The site considered here, on a Pseudomonas transcriptional activator of quorum sensing autoinducer synthesis, poses a problem of mixed chemistry. A largely nonpolar helical face lies between lysines at one end and a glutamate at the other, with strands alongside, so a binder must cover hydrocarbon while accommodating nearby charges. All structures and binding effects below are computed estimates, and none has been tested experimentally.

Target sequence: MSYHLRYALPITAPRMFSKNNYDLRWNENYQIHNFVESDPTLQHGFKSNEPMLWSEDTFKDHTLLYGEMKKFNLNYGWLQSSWYNSAAKGVVTLSRSTEAITLKELDAKEAKMSKLVRLTHACLSEIITLSPPYNPLEKLSTREVEVLKWVADGKTGEVNGKVLGVTERTVTHHTVNIMQKLNATNKTAAAVKAALLGII

Starting binder, 87 residues: MESKLKEIIKLIKEFGNKKFSKEEKKRFIKFIEEHIDEFTIDELLVLMSLIADNFGERSKSSKESKEFGAELAEIAFTKVAFRLAFE

This is the structural model for those sequences.
């Protein structure tokens, strides 16, 4: 079993965390070859939360990777992702060497497998993002969320103030606090971060 | 078996609401490990759901408590994954 968490902030340098009960030599080879960037199962899981069965054919253009997988008894498997927001996506992989997963077995087990995926991500994702190298962000107030939503819609501080019944100076004060709390250098960066985190 | 599950549920809720010593955490982990093979996949998934509710992202638990919750979750999901793959 493996768990891969992709954290999309900063956008230019997404960060990957991986946890599994596999052989340490497998983990060393996976890291040395940077397989996390080319693994077709992870590419699927970070683009879709639909479940996937994989086998040798899945890796037909990734023969080095699949060769290593066979050495470490990871011949057959299934994966699905769970996403709380666009910033934090978790992929769980179940693997074995004994036999392929049949449609009959999948029909019997997939609902429980999907529940395992959701619960694994729910239990692990936040504690990983609260630990280094990640930095925890401060929570926005209700008013700050409202201000930032109008910023994200491209409204001026003047329009924002009119809509919310406050002065433009008050909107600017909230915007400065928002940028500080989200560790953002401008309103655009703050709005993008908030949207990816599901704050707005 | 239902009594053991009920006791584990009670302890998870208590650990989610207040701080416990290292010794108390150690005893709880040992209790779970001693009994983990006695639970069905469905019972284990209920246990994981309670860990998520009391220690997960949406909980008000401290960082230290969430770290403990992640440790408990690892024990439970490893057992579920094994049973799904080999049973």
């Amino acid at each position: 079993m493996s768990y891969h968490l992709r954290y999309a902030l900063p956008i230019t340098a997404p960060r990957m965390f991986s946890k599994n009960n596999y052989d340490l030599r497998w983990n060393e080879n996976y890291q040395i070859h940077n397989f996390v960037e080319s693994d077709p199962t992870l590419q699927h899981g970070f683009k879709s939360n639909e479940p996937m069965l994989w086998s040798e054919d899945t890796f037909k253009d990734h023969t080095l990777l699949y060769g290593e997988m066979k050495k470490f008894n990871l011949n057959y498997g299934w994966l699905q992702s769970s996403w709380y927001n666009s910033a934090a996506k978790g992929v769980v992989t179940l693997s074995r060497s004994t036999e392929a997963i049949t449609l009959k077995e999948l029909d019997a087990k997939e609902a429980k497998m999907s529940k395992l995926v959701r619960l694994t991500h729910a239990c692990l994702s936040e504690i990983i993002t609260l630990s280094p190298p990640y930095n925890p962000l401060e929570k926005l107030s209700t008013r700050e969320v409202e201000v930032l939503k109008w910023v994200a819609d491209g409204k001026t501080g003047e329009v924002n103030g009119k809509v919310l019944g406050v002065t433009e100076r008050t909107v600017t004060h909230h915007t400065v606090n928002i940028m500080q709390k989200l560790n953002a250098t401008n309103k655009t960066a703050a709005a993008v971060k908030a949207a990816l985190l599901g704050i707005i | 078996m239902e009594s053991k599950l009920k006791e584990i549920i009670k302890l998870i809720k208590e650990f989610g609401n207040k701080k416990f010593s290292k010794e108390e955490k150690k005893r709880f982990i040992k209790f779970i490990e001693e009994h983990i093979d006695e639970f069905t996949i469905d019972e284990l998934l209920v246990l994981m759901s309670l860990i998520a509710d009391n220690f997960g992202e949406r909980s008000k638990s401290s960082k230290e408590s969430k770290e403990f919750g992640a440790e408990l979750a690892e024990i439970a999901f490893t057992k579920v994954a094994f049973r799904l793959a080999f049973e």

The binder presents its third and fourth helices and the loop between them. Its L45, M48, F77, V80 and L84 cover the target surface around M113, L116 and L119, while its D42, K66 and E74 form salt bridges with target K112, E126 and K19, respectively. Mutations always refer to the binder, and each variant is compared with the parent sequence, the best design up to that point.

The L45M/A73Y mutant looks like a step backward in predicted binding. On the third helix, M45 keeps target K115 and L116 but loses K112. On the fourth, Y73 extends beyond the alanine's contact with target C123 to reach T120 and L124, adding hydrogen bonds. Binder I51, E57 and K63 all lose packing, however, which suggests that the larger ring may be accommodated at the expense of contacts elsewhere.

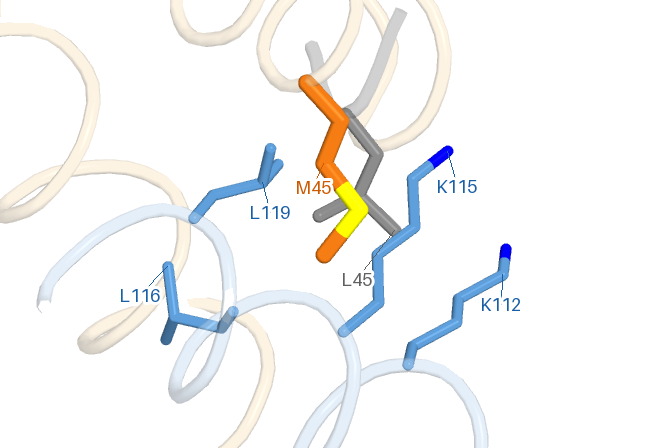
L45M beside target K112, K115, L116 and L119, with the old side chain gray, the new one orange and target residues blue. The close-ups each come from a single predicted structure, whose polar contacts are dashed; only those that persist from model to model count as bonds in the text.

Binding is examined next for E67K/E74W, and the predicted result is a gain over the parent sequence. Both positions lie on the fourth helix. E67 has no stable contact, whereas K67 lies against target L130. W74 gives up the salt bridge to target K19 but packs against that lysine and against M1, N20 and L124. A broad indole plausibly covers this patch better than a carboxylate, although the two mutations are not tested separately. Both are carried forward.

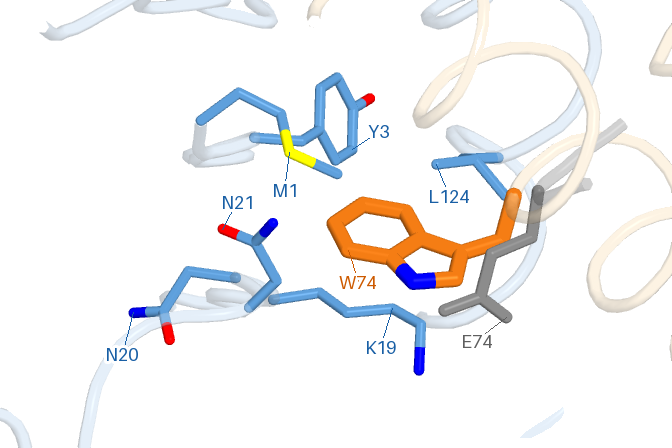
E74W among target M1, K19, N20 and L124.

For A52F/K63L/A85L, the predicted direction of binding is neither up nor down. F52, on the third helix, turns a glancing approach into packing with target A122 and C123. L63 still touches target L130 but cannot hydrogen bond to its backbone as the lysine does. Near the binder's C terminus, L85 adds packing along target L94, S95 and R96. Binder I51 and A70 lose contacts, so gains and losses may cancel. The parent sequence stands.

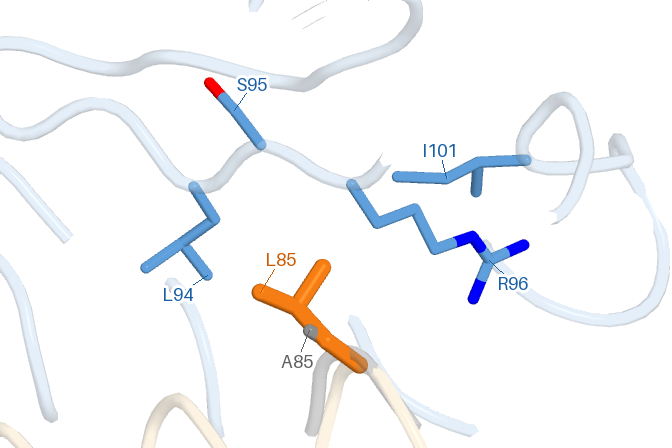
A85L beside target L94, S95, R96 and I101.

D42E/L84Y: a much worse binder, by prediction. At the start of the third helix, the longer E42 loses the salt bridge to target K112. Late in the fourth helix, L84 sits among target L94, K109, K112 and M113 and makes a backbone hydrogen bond to K109. The tyrosine touches only K112 and L116, and neighboring binder A85 loses its backbone bond to target R96. The ring may be too large for the leucine's niche, but either mutation could contribute.

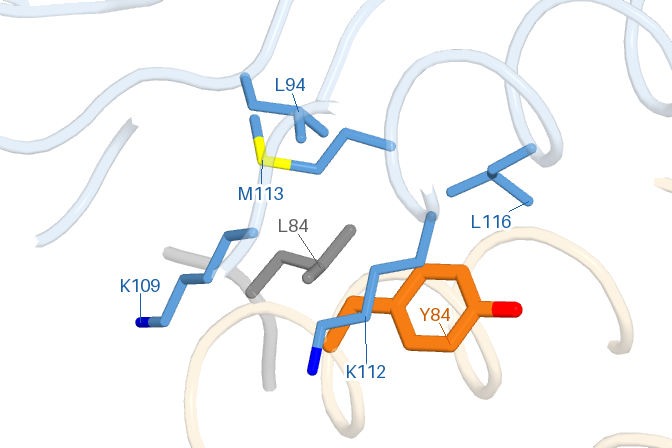
L84Y among target L94, K109, K112, M113 and L116.

All told, I41A/M48L/V80L is expected to bind the target about as well as the parent sequence. Binder position 41 only grazes target K112 with either side chain, and L80 holds target L116 as the valine does. L48 retains target L119 but loses the methionine's contacts with L116 and T120. These aliphatic exchanges appear tolerable together and are not kept.

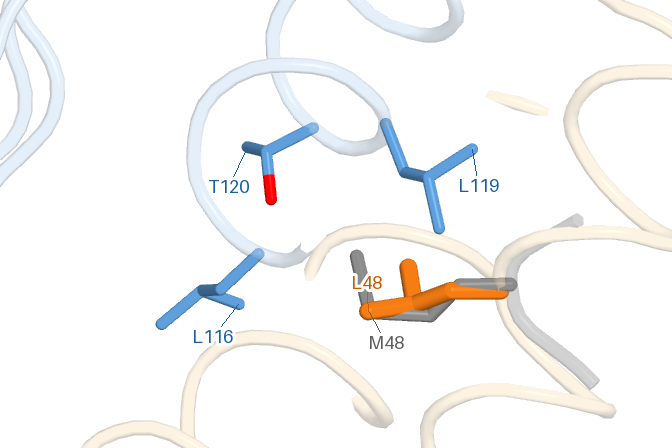
M48L facing target L116, L119 and T120.

The R58P/K66R/L84Y mutant looks like a long step backward in the model. In the loop, P58 meets target P136, whereas the arginine only brushes target Y84. R66 exchanges the salt bridge to target E126 for packing on I127 and a hydrogen bond to the L130 backbone. The binder's tyrosine at 84 again loses target L94, K109 and M113. The whole binder shifts, and its D42 salt bridge disappears. L84Y is common to this large loss and the earlier one, which casts suspicion on it without isolating it.

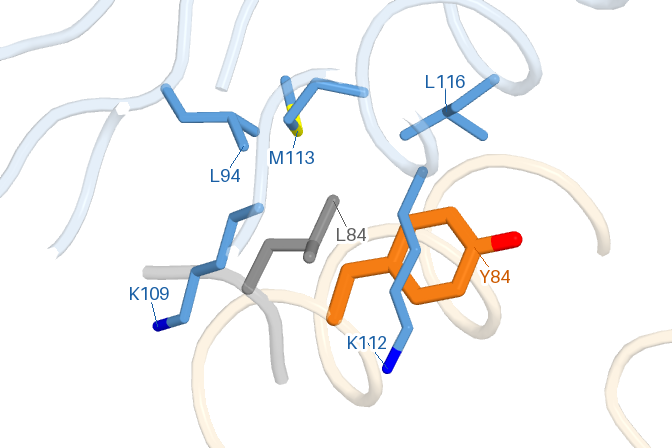
L84Y in this variant, with target L94, K109, K112, M113 and L116.

When A52K/R58I is examined, the computed result is a loss of binding relative to the parent sequence. K52 packs against target L119, A122 and C123, which the alanine scarcely reaches, while I58 makes no lasting contact. Binder L45, I51 and E57 each lose packing. The lysine adds contact but finds no acidic partner, and placing its charge against this nonpolar patch may be costly.

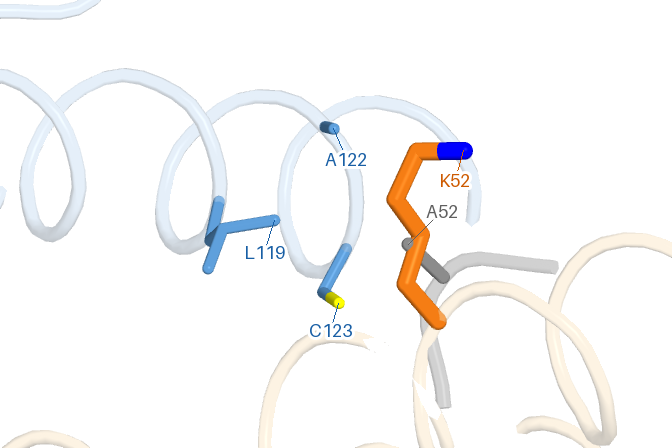
A52K facing target L119, A122 and C123.

For L45F/K63R/L84R, predicted binding moves downward. F45 trades target L116 for K115, and R63 reaches target P136 but loses the hydrogen bond to the L130 backbone. R84 keeps the backbone bond to target K109 and none of the leucine's packing. A positive side chain seems poorly suited to a niche lined by target L94, M113 and two lysines, though the other mutations may share the cost.

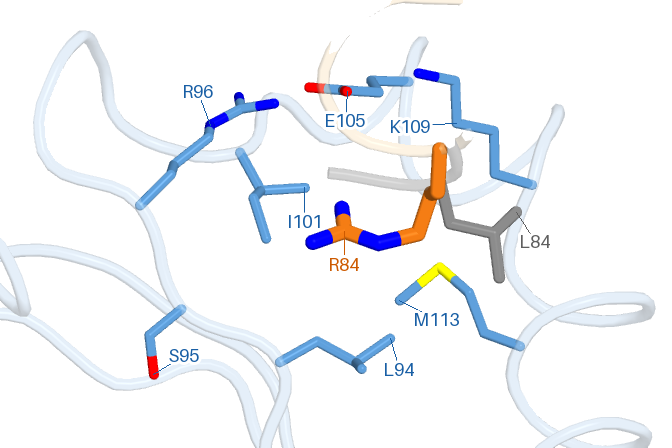
L84R near target L94, R96, E105, K109 and M113.

A81G/A85M/E87A: a better binder, according to the model. G81 largely gives up the alanine's contact with target M1, and the terminal residue 87 stays only marginally near target K109. M85 preserves the backbone bond to target R96 and adds packing with L94, S95, R96 and I101. The flexible methionine reaches I101, which the earlier leucine does not, making it a plausible but unproven source of the gain. All three mutations join E67K/E74W in the parent sequence.

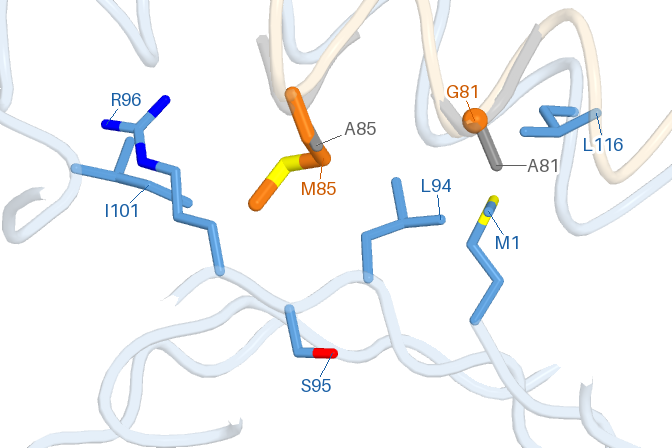
A85M and A81G with target M1, L94, S95, R96, I101 and L116.

On balance, A52M/F77L is predicted to bind the target more weakly. M52 gains packing with target A122 and C123. In the middle of the fourth helix, F77 spans target M1, V92, L94, L116 and T120, bridging the strands and the helix. L77 keeps the helical contacts and adds L119 but loses the other three, and binder L45 and M48 also lose target L116. Leucine is probably too small to fill the same space.

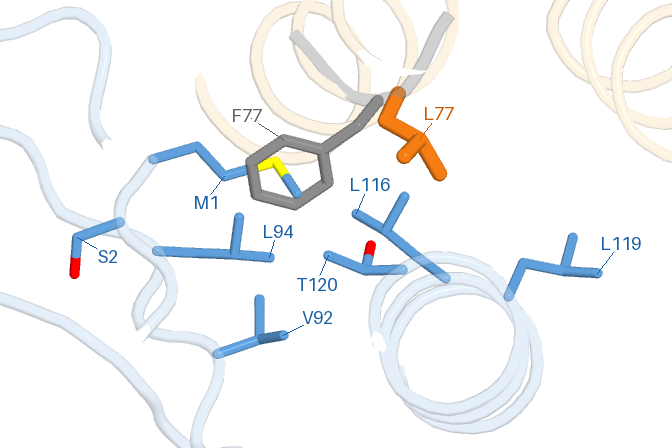
F77L among target M1, V92, L94, L116, L119 and T120.

In the model, the I51F/E57R mutant looks like a wash. F51, on the third helix, makes less contact with target C123 than the isoleucine does. In the loop, R57 packs against target Y84 and E126 just as the glutamate does, while its backbone hydrogen bond moves from E126 to A122. Reversing the charge beside target E126 yields no salt bridge, suggesting that this position contributes mainly through packing and its backbone. Neither mutation is retained.

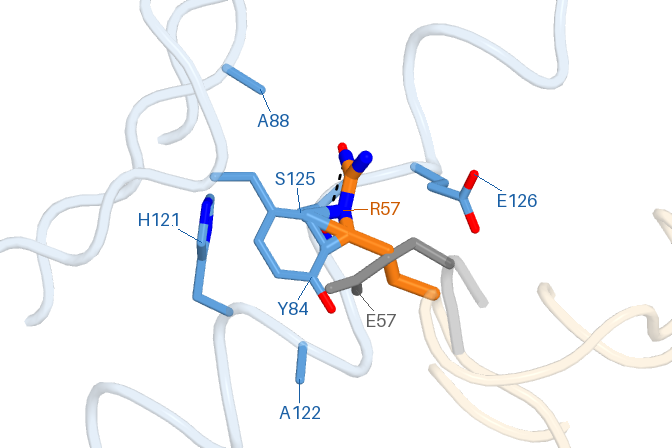
E57R near target Y84, A122 and E126.

Binding of D42E/F77W is examined, and the prediction is a large loss against the parent sequence. Here E42 keeps the salt bridge to target K112, so a broken ion pair cannot be the explanation. W77 gains target L119, C123 and a hydrogen bond to T120 but loses V92 and L94, while binder L45 loses target L116 and L119. Both the smaller and the larger replacement for F77 thus abandon the strands, which suggests a space matched to a phenyl ring.

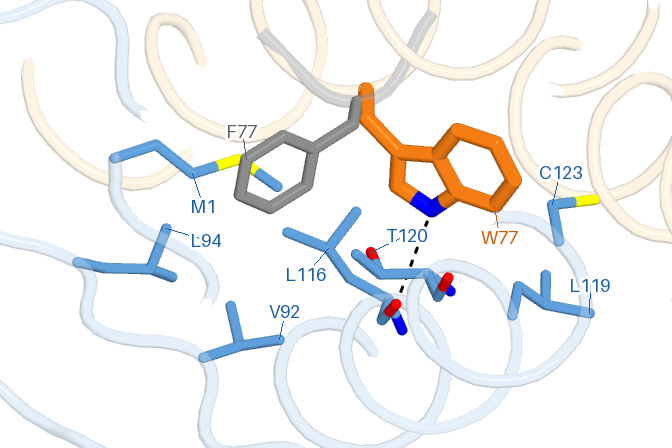
F77W among target M1, V92, L94, L116, T120 and C123.

For G56L/K67S/L84Q, the predicted direction of binding is sharply downward. L56 adds contact between the loop and target C123, while the short S67 loses target L130. Q84 retains packing with target K109 and M113 and adds a hydrogen bond to the K109 backbone. Binder L45, M48 and I51 each lose a contact. A polar amide beside M113 or a side chain in place of the loop glycine could be unfavorable, but the contacts do not single out a cause.

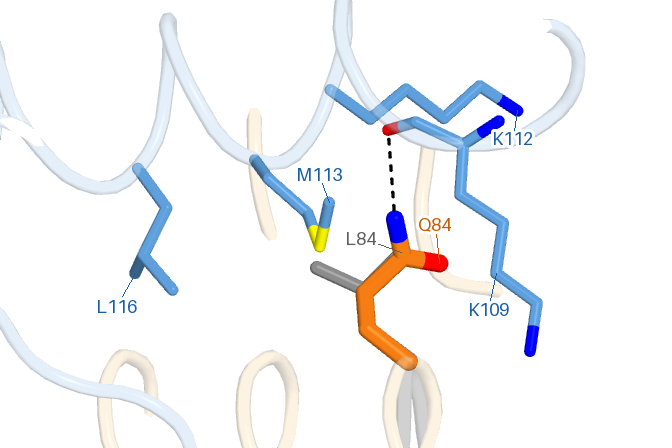
L84Q beside target K109, K112, M113 and L116.

M48W/E57H/A70P: a far weaker binder, as computed. W48 keeps target L119 and reaches C123 but loses L116 and T120. H57 trades target Y84 for L130. P70 packs against target C123 and I127 more closely than the alanine, yet proline lacks the amide hydrogen needed within a helix. Distortion of the fourth helix and crowding at binder position 48 are both plausible costs.

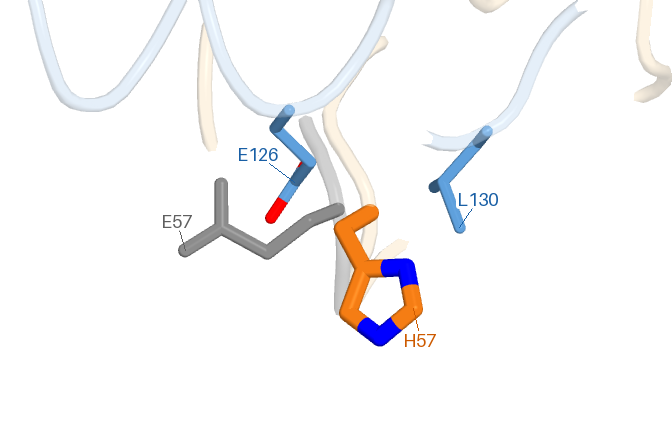
E57H with target E126 and L130, the old binder superimposed on the new pose.

Overall, A52K/E57K/W74E is expected to bind the target much more weakly. K52 again lies against target A122 and C123, and K57 keeps target E126 but loses Y84. E74 recovers its salt bridge with target K19 while giving up the tryptophan's packing on N20. Binder K66 also loses its salt bridge to target E126. The result agrees with a preference for tryptophan at 74, although A52K has already appeared in a weaker variant.

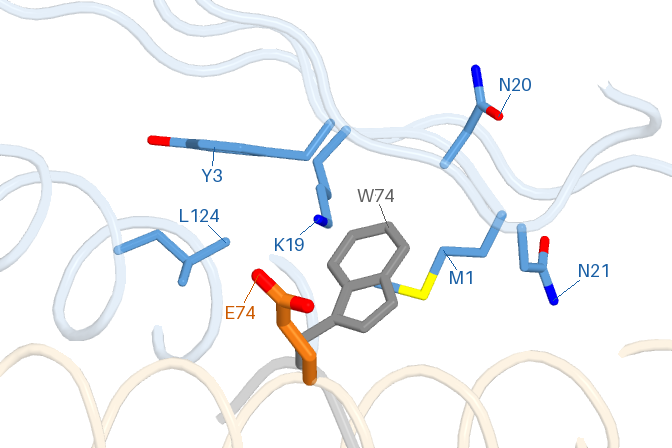
W74E near target M1, K19, N20 and L124.

The E57D/K66Y/L84V mutant looks level with the parent sequence in predicted binding. D57 loses the glutamate's packing and places its negative charge close to target E126. Y66 sacrifices the salt bridge to E126 but packs against target L124, E126, I127 and L130 and hydrogen bonds to the backbone there, perhaps compensating. V84 keeps target M113 and the backbone bond to K109, consistent with a niche that accepts compact aliphatic groups. These mutations are not kept.

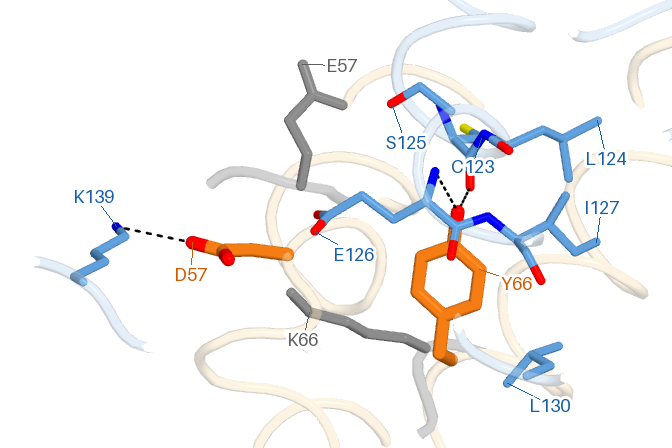
K66Y and E57D beside target C123, L124, E126, I127 and L130.

The best design overall is E67K/E74W/A81G/A85M/E87A, which has a confidently modeled interface and is predicted to bind far better than the starting binder.

Final sequence: MESKLKEIIKLIKEFGNKKFSKEEKKRFIKFIEEHIDEFTIDELLVLMSLIADNFGERSKSSKESKKFGAELAWIAFTKVGFRLMFA

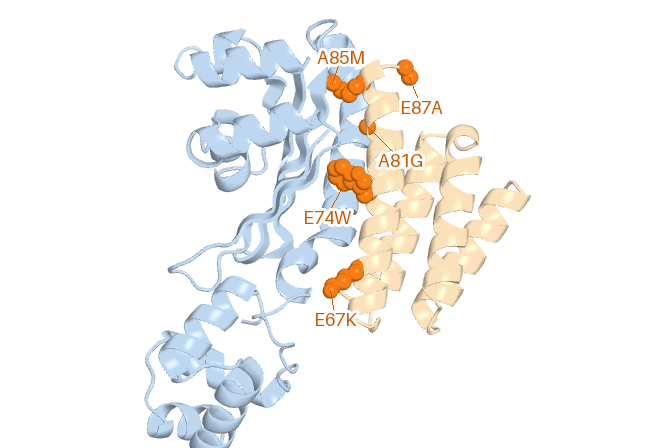
The final complex, with the target pale blue, the binder pale orange and side chains that differ from the start as orange spheres.

For this target, the predictions favor a nonpolar center closely fitted to the surface. Binder L45 and M48 cover target L116 and L119, phenylalanine at 77 reaches V92 and L94, and a compact aliphatic residue at 84 meets M113. Toward the edges, they favor tryptophan at 74 against target K19 and N20, methionine at 85 reaching I101, and lysine at 67 on L130, with binder D42 and K66 supplying salt bridges to target K112 and E126.

Because the mutations come in groups, these preferences are inferences. The changes to avoid, by prediction, are aromatic, polar or charged residues at binder position 84, leucine or tryptophan at 77, lysine at 52, glutamate at 42 and proline within the fourth helix. Added contacts and hydrogen bonds are not favored when existing packing is lost to make room for them.